The starting design is an 81-residue helical minibinder that lays its second helix across the strands and loops of its target, a PemK/MazF family toxin from a type II toxin-antitoxin system of Candidatus Desantisbacteria. All structures and changes in binding described here are computational predictions, not experimental observations.

Target sequence: MQYMITFRQGEVIFVPFPFSDQTTAKQRPAVIVSSNEYNSSRADVIIAAITSVVRVIWIGDYRLRDWKEAGLVKPSVAKATLATIDKDMIKRKLGILTQTDLDGLSKSLIKVIEFKRV

Starting design: SEEELLNLILEFLKTKLPENTAMALLWYIDEVVEMNPGLTAVEAARKYVKLVAEQMKELGKPITEEEYQELLRKAEEIASQ

Predicted complex (target, then binder):
Amino acid sequence: MQYMITFRQGEVIFVPFPFSDQTTAKQRPAVIVSSNEYNSSRADVIIAAITSVVRVIWIGDYRLRDWKEAGLVKPSVAKATLATIDKDMIKRKLGILTQTDLDGLSKSLIKVIEFKRV
Amino acid sequence: SEEELLNLILEFLKTKLPENTAMALLWYIDEVVEMNPGLTAVEAARKYVKLVAEQMKELGKPITEEEYQELLRKAEEIASQ
């Protein structure tokens, strides 16, 4: 059986939280932030958490402009809360970020993980 | 149990909405309830049902009083176990 990659950067997915046992009622949205090269070469992906409870914006947080187009039902924030998860944990795809939001999220995450002066 | 309650709400929402929309809305509702720590199980059940009614109204698909009361009755029964 040939391994096929079905998950791409910017896809908005439901994953079980906390990533052990789960029911449909316990799944949480997240966005795949790992590159398509990473995704195609590994059994896991790297995701960023999504929340609709938007009280405070911290460095690395990105407020989605086009959350409805991404399959979400409320204004939402992609957070710099990153995790590596096995592809088998992904139960459902909600949608995919628009290019505008993918670009914005990229710029936001760089503020968290970019190496600068030593 | 909280799992039983969330499944009840999800199954109700699925009768009104496409499955992905129902799941996304339940996630939002659960996130809002979790902002209120210290609720008893019955108080949480009431808040879930109230939020369902509010959110369905916001979507232009208000639930009937009969649907609200039946959902509330079932949710409170689960929470009282």

Near the beginning of helix 2, the binder's Glu19, Asn20 and Met23 gather around target Arg92. Midway along, Ala24 and Leu25 touch target Val73, Trp27 lies against target Arg28, Pro29 and Ile50 through Ser52, and Tyr28 meets target Lys74. Farther on, Glu31 hydrogen-bonds to target Thr51 and Ser52, while Asp30 and Glu34 pair with target Arg28. On the flanks, helix 1 reaches target Ala25 and Lys26, and helix 3 reaches target Lys74. Each trial mutates the best binder so far, called the parent, and is compared with it.

Trial 1 makes Glu2→Val and Glu3→Asp, and predicted affinity is about the same. Valine gives up the salt bridge to target Lys26, while position 3 exchanges glancing contact with target Thr23 and Lys26 for an equally faint one with Ala25. This end of helix 1 seems to contribute little, and the parent is kept.

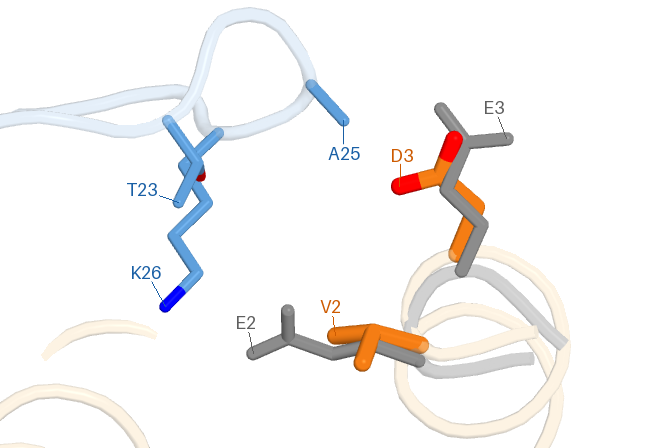
Glu2→Val and Glu3→Asp, with old side chains in gray, new ones in orange, and target Thr23, Ala25 and Lys26 in blue. Throughout, dashed lines are the polar contacts of just the one model drawn; the discussion ignores those that don't recur across predictions.

Trial 2 combines Met35→Gln with Glu54→Lys, leaving computed binding essentially level. Glutamine rests against target Val53 as methionine does, and position 54 has no lasting contact with either charge. Binder Asp30 gains a contact with target Lys26, to no evident benefit. Neither mutation is retained.

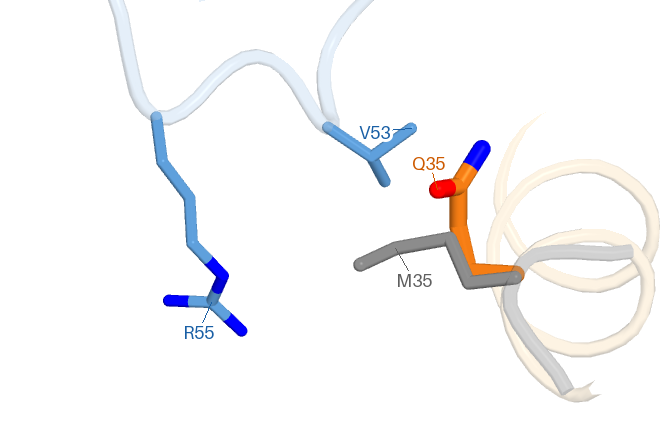
Met35→Gln beside target Val53 and Arg55.

In trial 3, Tyr28→His, computed binding goes up. Tyrosine only leans on target Lys74, whereas histidine keeps that contact and also meets target Ser52, forming a hydrogen bond. The smaller ring, whose nitrogens can donate or accept such bonds, probably suits this polar loop better. The gain comes although binder Asn20 loses its bond to the backbone of target Lys93. His28 is carried forward.

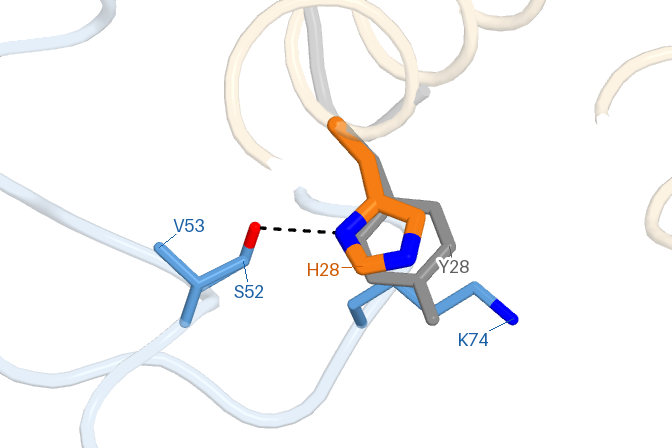
Tyr28→His with target Ser52, Val53 and Lys74.

Trial 4 introduces Glu31→Leu, and predicted affinity is lower. Glutamate hydrogen-bonds to target Thr51 and Ser52, including the Ser52 backbone, but leucine retains only the contact with target Val53. Binder Leu6 also slips away from target Ala25. The likely cost is that a hydrocarbon side chain leaves the loop's polar groups without a partner. Glu31 stays.

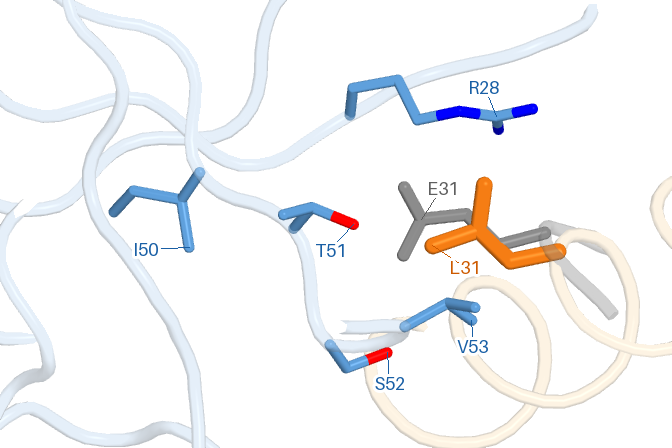
Glu31→Leu among target Arg28, Thr51, Ser52 and Val53.

With Leu25→Lys in trial 5, computed binding goes down sharply. In the parent, leucine merely grazes target Val73 and Lys74. The mutant cannot be placed reliably on the target, so there are no new contacts to explain the loss. Repulsion from target Lys74 or disturbance of the binder's own fold is possible, and the mutation is dropped.

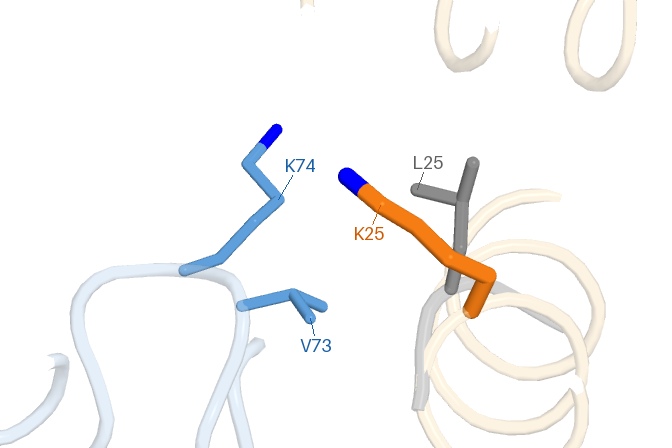
Leu25→Lys near target Val73 and Lys74.

Trial 6 pairs Glu19→Trp with Tyr48→Asp and gives a lower predicted affinity. Tryptophan still lies against target Arg92 but cannot replace the salt bridge. Binder Met23 shifts from target Arg92 to Gln27, and binder Leu6 loses target Ala25. Position 48 has no stable target contact before or after, though replacing an aromatic ring with a charge could unsettle the helices. Either mutation may be responsible, and both are discarded.

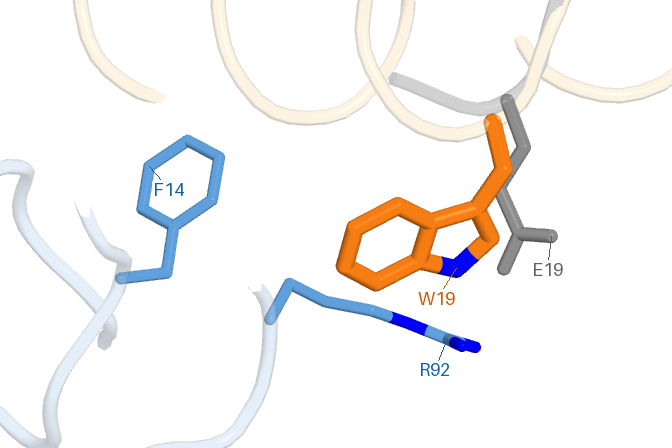
Glu19→Trp beside target Phe14 and Arg92.

Trial 7 makes Glu2→Ala, with no appreciable change in computed binding. Alanine loses both the salt bridge and the side-chain contact with target Lys26. Together with trial 1, this suggests that the ion pair is dispensable, as often happens where water competes for both charges. The parent stands.

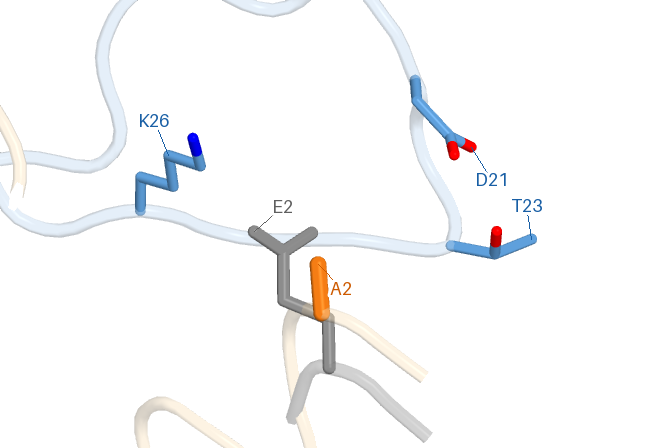
Glu2→Ala with target Asp21, Thr23 and Lys26.

In trial 8 the mutation is Gln55→Glu, and predicted affinity is higher. A hydrogen bond from helix 3 to target Lys74 becomes a salt bridge. Glutamine and glutamate are nearly the same shape, so the added negative charge is the probable source of the gain, even though binder Glu58 already pairs with this lysine in the starting design. Glu55 joins His28 in the parent.

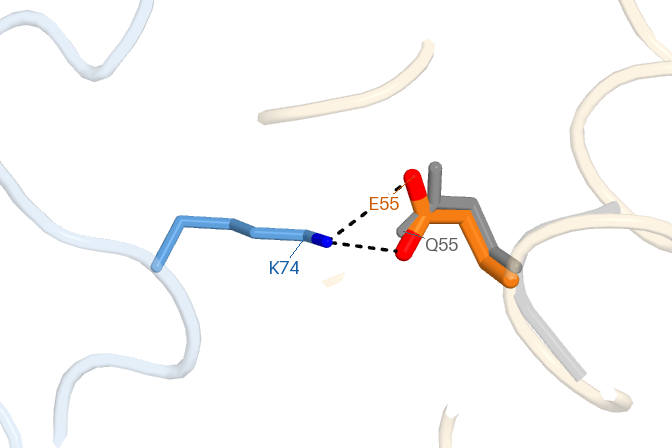
Gln55→Glu beside target Lys74.

Trial 9 brings Asn20→Lys and Ala24→Phe together, and computed binding goes down. Lysine abandons asparagine's hydrogen bond and contact with target Arg92, bonding instead to the Lys93 backbone while staying against Leu94. Phenylalanine widens the contact at position 24 from target Val73 to include Leu72 and Lys74. The lost Arg92 bond, a positive charge in a basic neighborhood or the bulk of the ring could each be at fault. Neither mutation is kept.

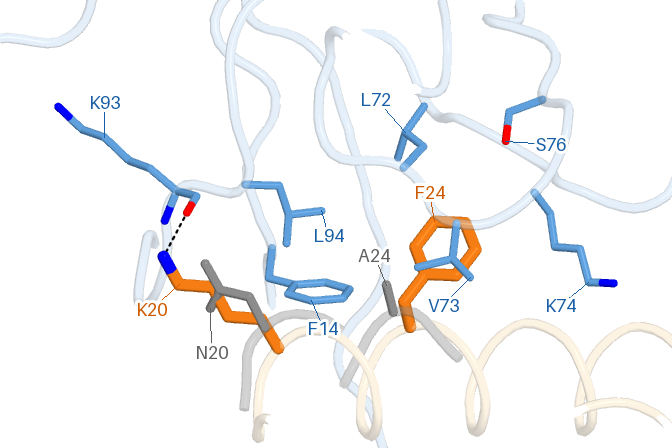
Asn20→Lys and Ala24→Phe with target Leu72, Val73, Lys74, Lys93 and Leu94.

After Trp27→Asn in trial 10, predicted affinity is roughly unchanged. Asparagine keeps target Arg28 and Pro29, lets go of Ile50, Thr51 and Ser52, and picks up Phe14. Since a much smaller residue does about as well, the broad footprint of tryptophan apparently brings little net benefit. The parent remains as it is.

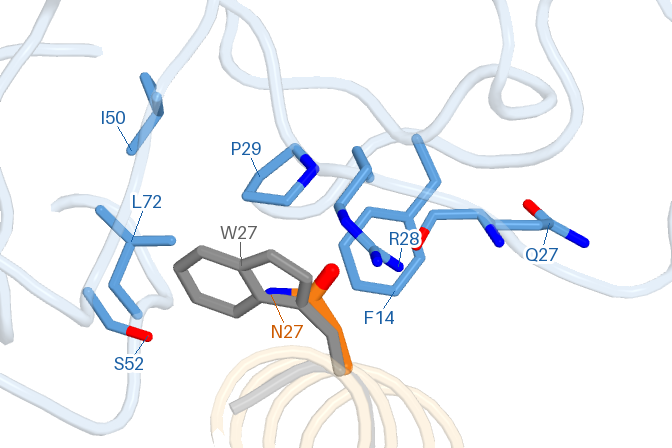
Trp27→Asn among target Phe14, Arg28, Pro29, Ile50 and Ser52.

Trial 11 combines Leu6→Val and Glu31→Ala, for which predicted affinity is lower. The shorter valine only brushes target Lys26, although binder Glu2 gains contact there. Alanine still touches target Val53 but forfeits the hydrogen bonds to Thr51 and Ser52. Trial 4 makes position 31 the likelier cause, without clearing Val6. Both mutations are set aside.

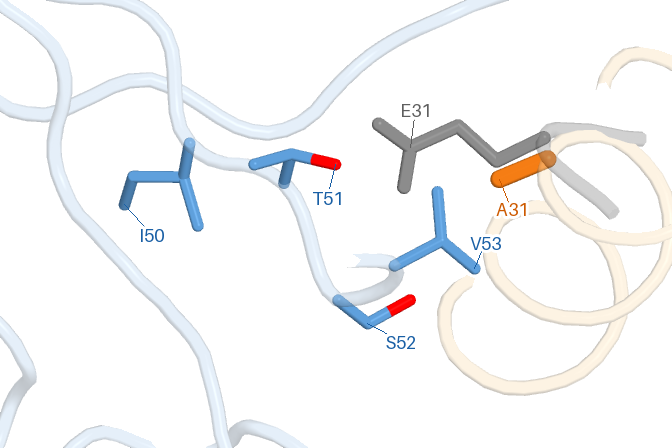
Glu31→Ala beside target Ile50, Thr51, Ser52 and Val53.

Trial 12 makes Glu31→Ile, and computed binding goes down steeply. Isoleucine contacts target Arg28 and Val53, but the hydrogen bonds to Thr51 and Ser52 are gone. Its branch near the backbone is also less comfortable in a helix, which may add to the penalty, though the contacts alone do not explain why the drop is so large. The parent keeps glutamate.

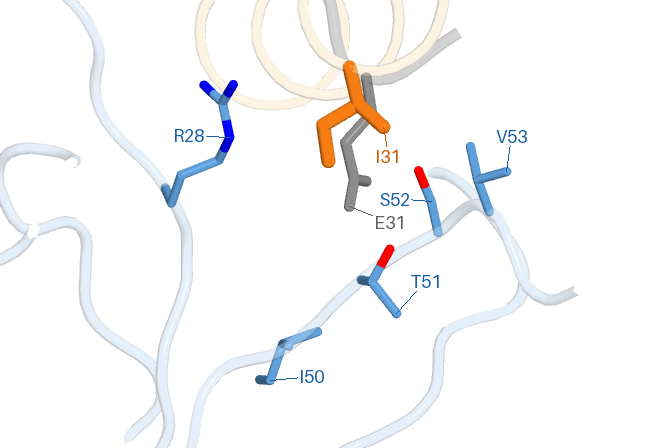
Glu31→Ile with target Arg28, Thr51, Ser52 and Val53.

With Asn20→Gln and Glu31→Leu in trial 13, predicted affinity is much lower. Leucine sits against target Arg28 and Val53 without bonding to the loop. Glutamine, one methylene longer than asparagine, bonds to the backbone of target Lys93 but loses Arg92 and Leu94. The fall exceeds that for Leu31 alone, hinting that Asn20 matters too, although the parent has changed since trial 4. Neither mutation goes forward.

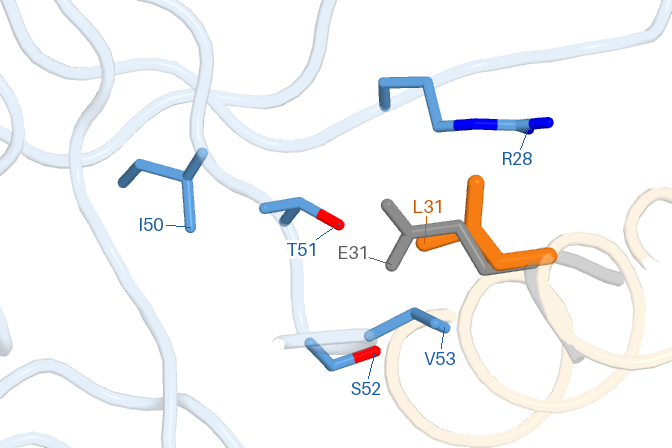
Glu31→Leu near target Arg28, Ile50, Thr51, Ser52 and Val53.

Trial 14 introduces Trp27→Phe and Asp30→Met, and computed binding goes up. Phenylalanine holds on to target Arg28 and Pro29 and trades Ile50 through Ser52 for Phe17. Methionine gives up aspartate's salt bridges to target Lys26 and Arg28 and lies against Phe17 and Lys26. Elsewhere in the binder, Leu10 gains target Ala25, Asn20 gains target Phe14, and Glu34 loses a salt bridge to target Lys26. Covering target Phe17 with nonpolar side chains plausibly outweighs the lost ion pairs, but the credit cannot be divided between the mutations. Both enter the parent.

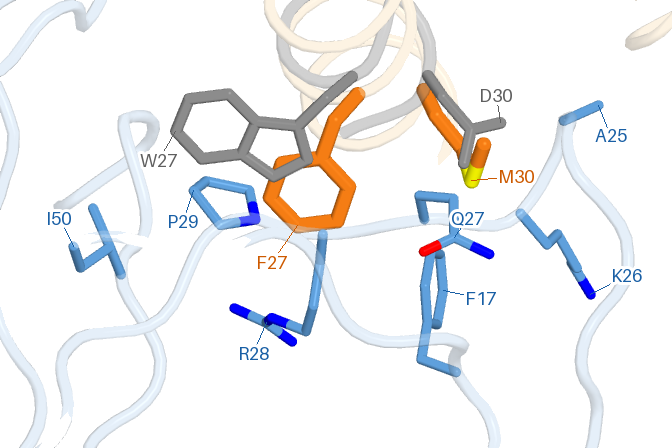
Trp27→Phe and Asp30→Met with target Phe17, Lys26, Arg28 and Pro29.

For Leu10→Thr in trial 15, predicted affinity is lower. Leucine rests on target Thr24 and Ala25, whereas threonine makes no persistent contact. The binder's Glu3, Asn20 and Met23 also lose their contacts with target Thr23, Phe14 and Gln27, respectively. Such scattered changes suggest that the larger nonpolar residue helps seat helices 1 and 2. Leu10 is retained.

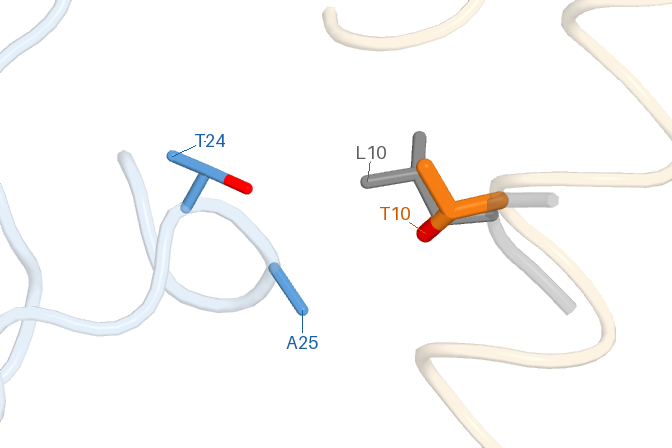
Leu10→Thr beside target Thr24 and Ala25.

In trial 16, Glu31→Gln, computed binding goes down. Glutamine still hydrogen-bonds to target Thr51 and Ser52 and touches Val53, but it loses the bond to the Ser52 backbone and the close fit against Thr51. Binder Glu3 also parts from target Thr23. Polarity alone therefore seems insufficient. Every replacement tried here lacks both the charge and the backbone bond, which points to a specific preference for the carboxylate. The parent is unchanged.

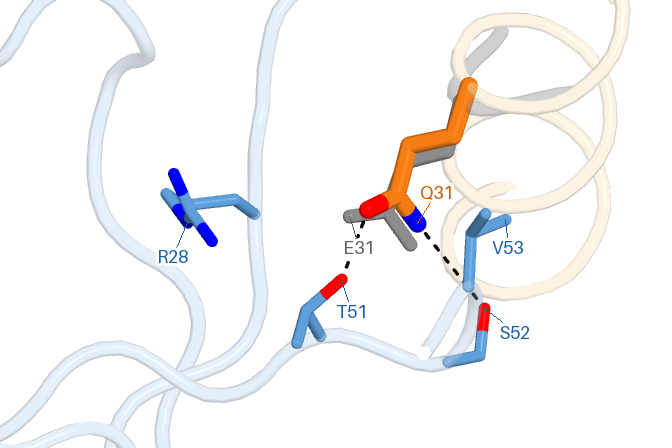
Glu31→Gln among target Arg28, Thr51, Ser52 and Val53.

Trial 17 pairs Ala24→Leu with Gln81→Asn, and predicted affinity is higher. Where alanine reaches only target Val73, leucine extends into a nonpolar patch formed by Phe14, Pro29, Leu72, Val73 and Leu94. Around it, binder Glu3 moves from target Thr23 to Ala25, while binder Leu10 and Asn20 lose target Ala25 and Phe14, respectively. Position 81 has no regular contact with the target in either form, so filling the patch is the likely explanation, although Leu24 is not tested alone. Both mutations are carried forward.

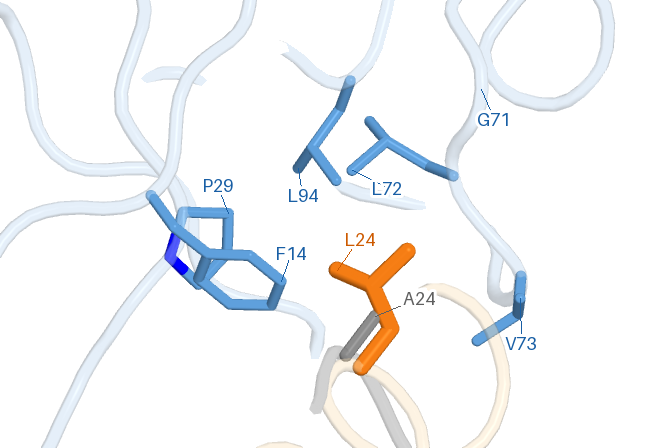
Ala24→Leu with target Phe14, Pro29, Leu72, Val73 and Leu94.

Trial 18 combines Glu3→Ala and Leu25→Lys, and computed binding goes down. Alanine loses the contact with target Ala25 and only skims Asp21 and Thr23. Lysine meets target Val73 more firmly than leucine does, but brings its positive charge close to target Lys74. Repulsion would fit both this result and trial 5, though a contribution from Ala3 cannot be excluded. Neither mutation is adopted.

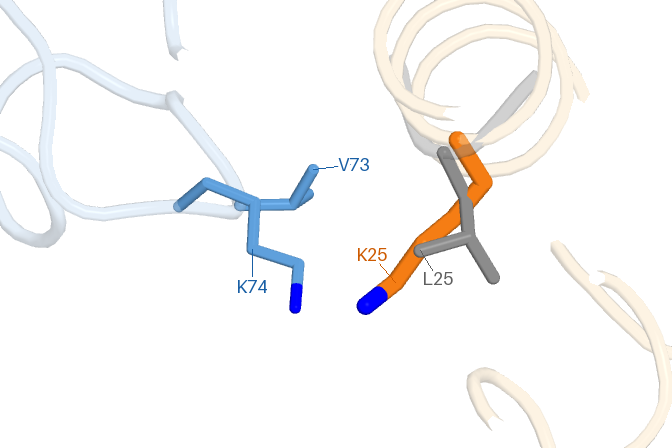
Leu25→Lys beside target Val73 and Lys74.

Trial 19 makes His28→Gln, giving a lower predicted affinity. Glutamine stays against target Lys74 but loses the hydrogen bond and contact with Ser52, leaving the same pattern as the original tyrosine. All three side chains can form hydrogen bonds, so histidine's advantage probably lies in where its ring holds the bonding atom. His28 stays.

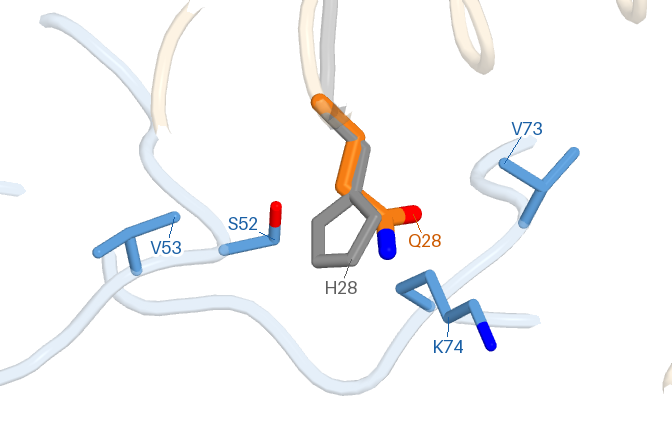
His28→Gln with target Ser52, Val53, Val73 and Lys74.

The best design overall is the parent established in trial 17, which carries Ala24→Leu, Trp27→Phe, Tyr28→His, Asp30→Met, Gln55→Glu and Gln81→Asn. Its predicted affinity is far higher than that of the starting design, and its interface is modelled with confidence.

Final design: SEEELLNLILEFLKTKLPENTAMLLLFHIMEVVEMNPGLTAVEAARKYVKLVAEEMKELGKPITEEEYQELLRKAEEIASN

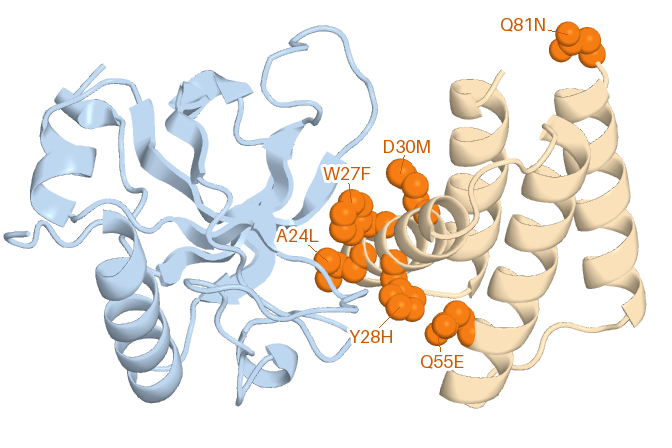
The final complex, with the target in pale blue, the binder in pale orange and the side chains that differ from the start as orange spheres.

Against this target, the predictions favor a helix that presents nonpolar side chains at its middle and well-placed polar ones alongside. Leucine at binder position 24 fills the patch around target Phe14, Leu72 and Val73, while binder Phe27 and Met30, favored as a pair, cover target Phe17. The target's Thr51 and Ser52 are best served by glutamate at position 31, with histidine at 28 also bonding to Ser52. Acidic residues at binder positions 55 and 58 complement target Lys74, and leucine is preferred to threonine at position 10. Binder Glu19 and Asn20 appear worth keeping opposite target Arg92, although that evidence comes only from paired mutations.

The predictions disfavor replacing binder Glu31, even with glutamine, giving up the His28 hydrogen bond, or placing lysine at position 25 near target Lys74. They are largely indifferent to the salt bridge from binder Glu2 and give no reward for tryptophan's bulk at position 27. What they favor is a match to each part of the surface: nonpolar side chains of suitable size on the hydrophobic patches, accurately placed hydrogen bonds to the Ser52 loop, and negative charge beside target Lys74.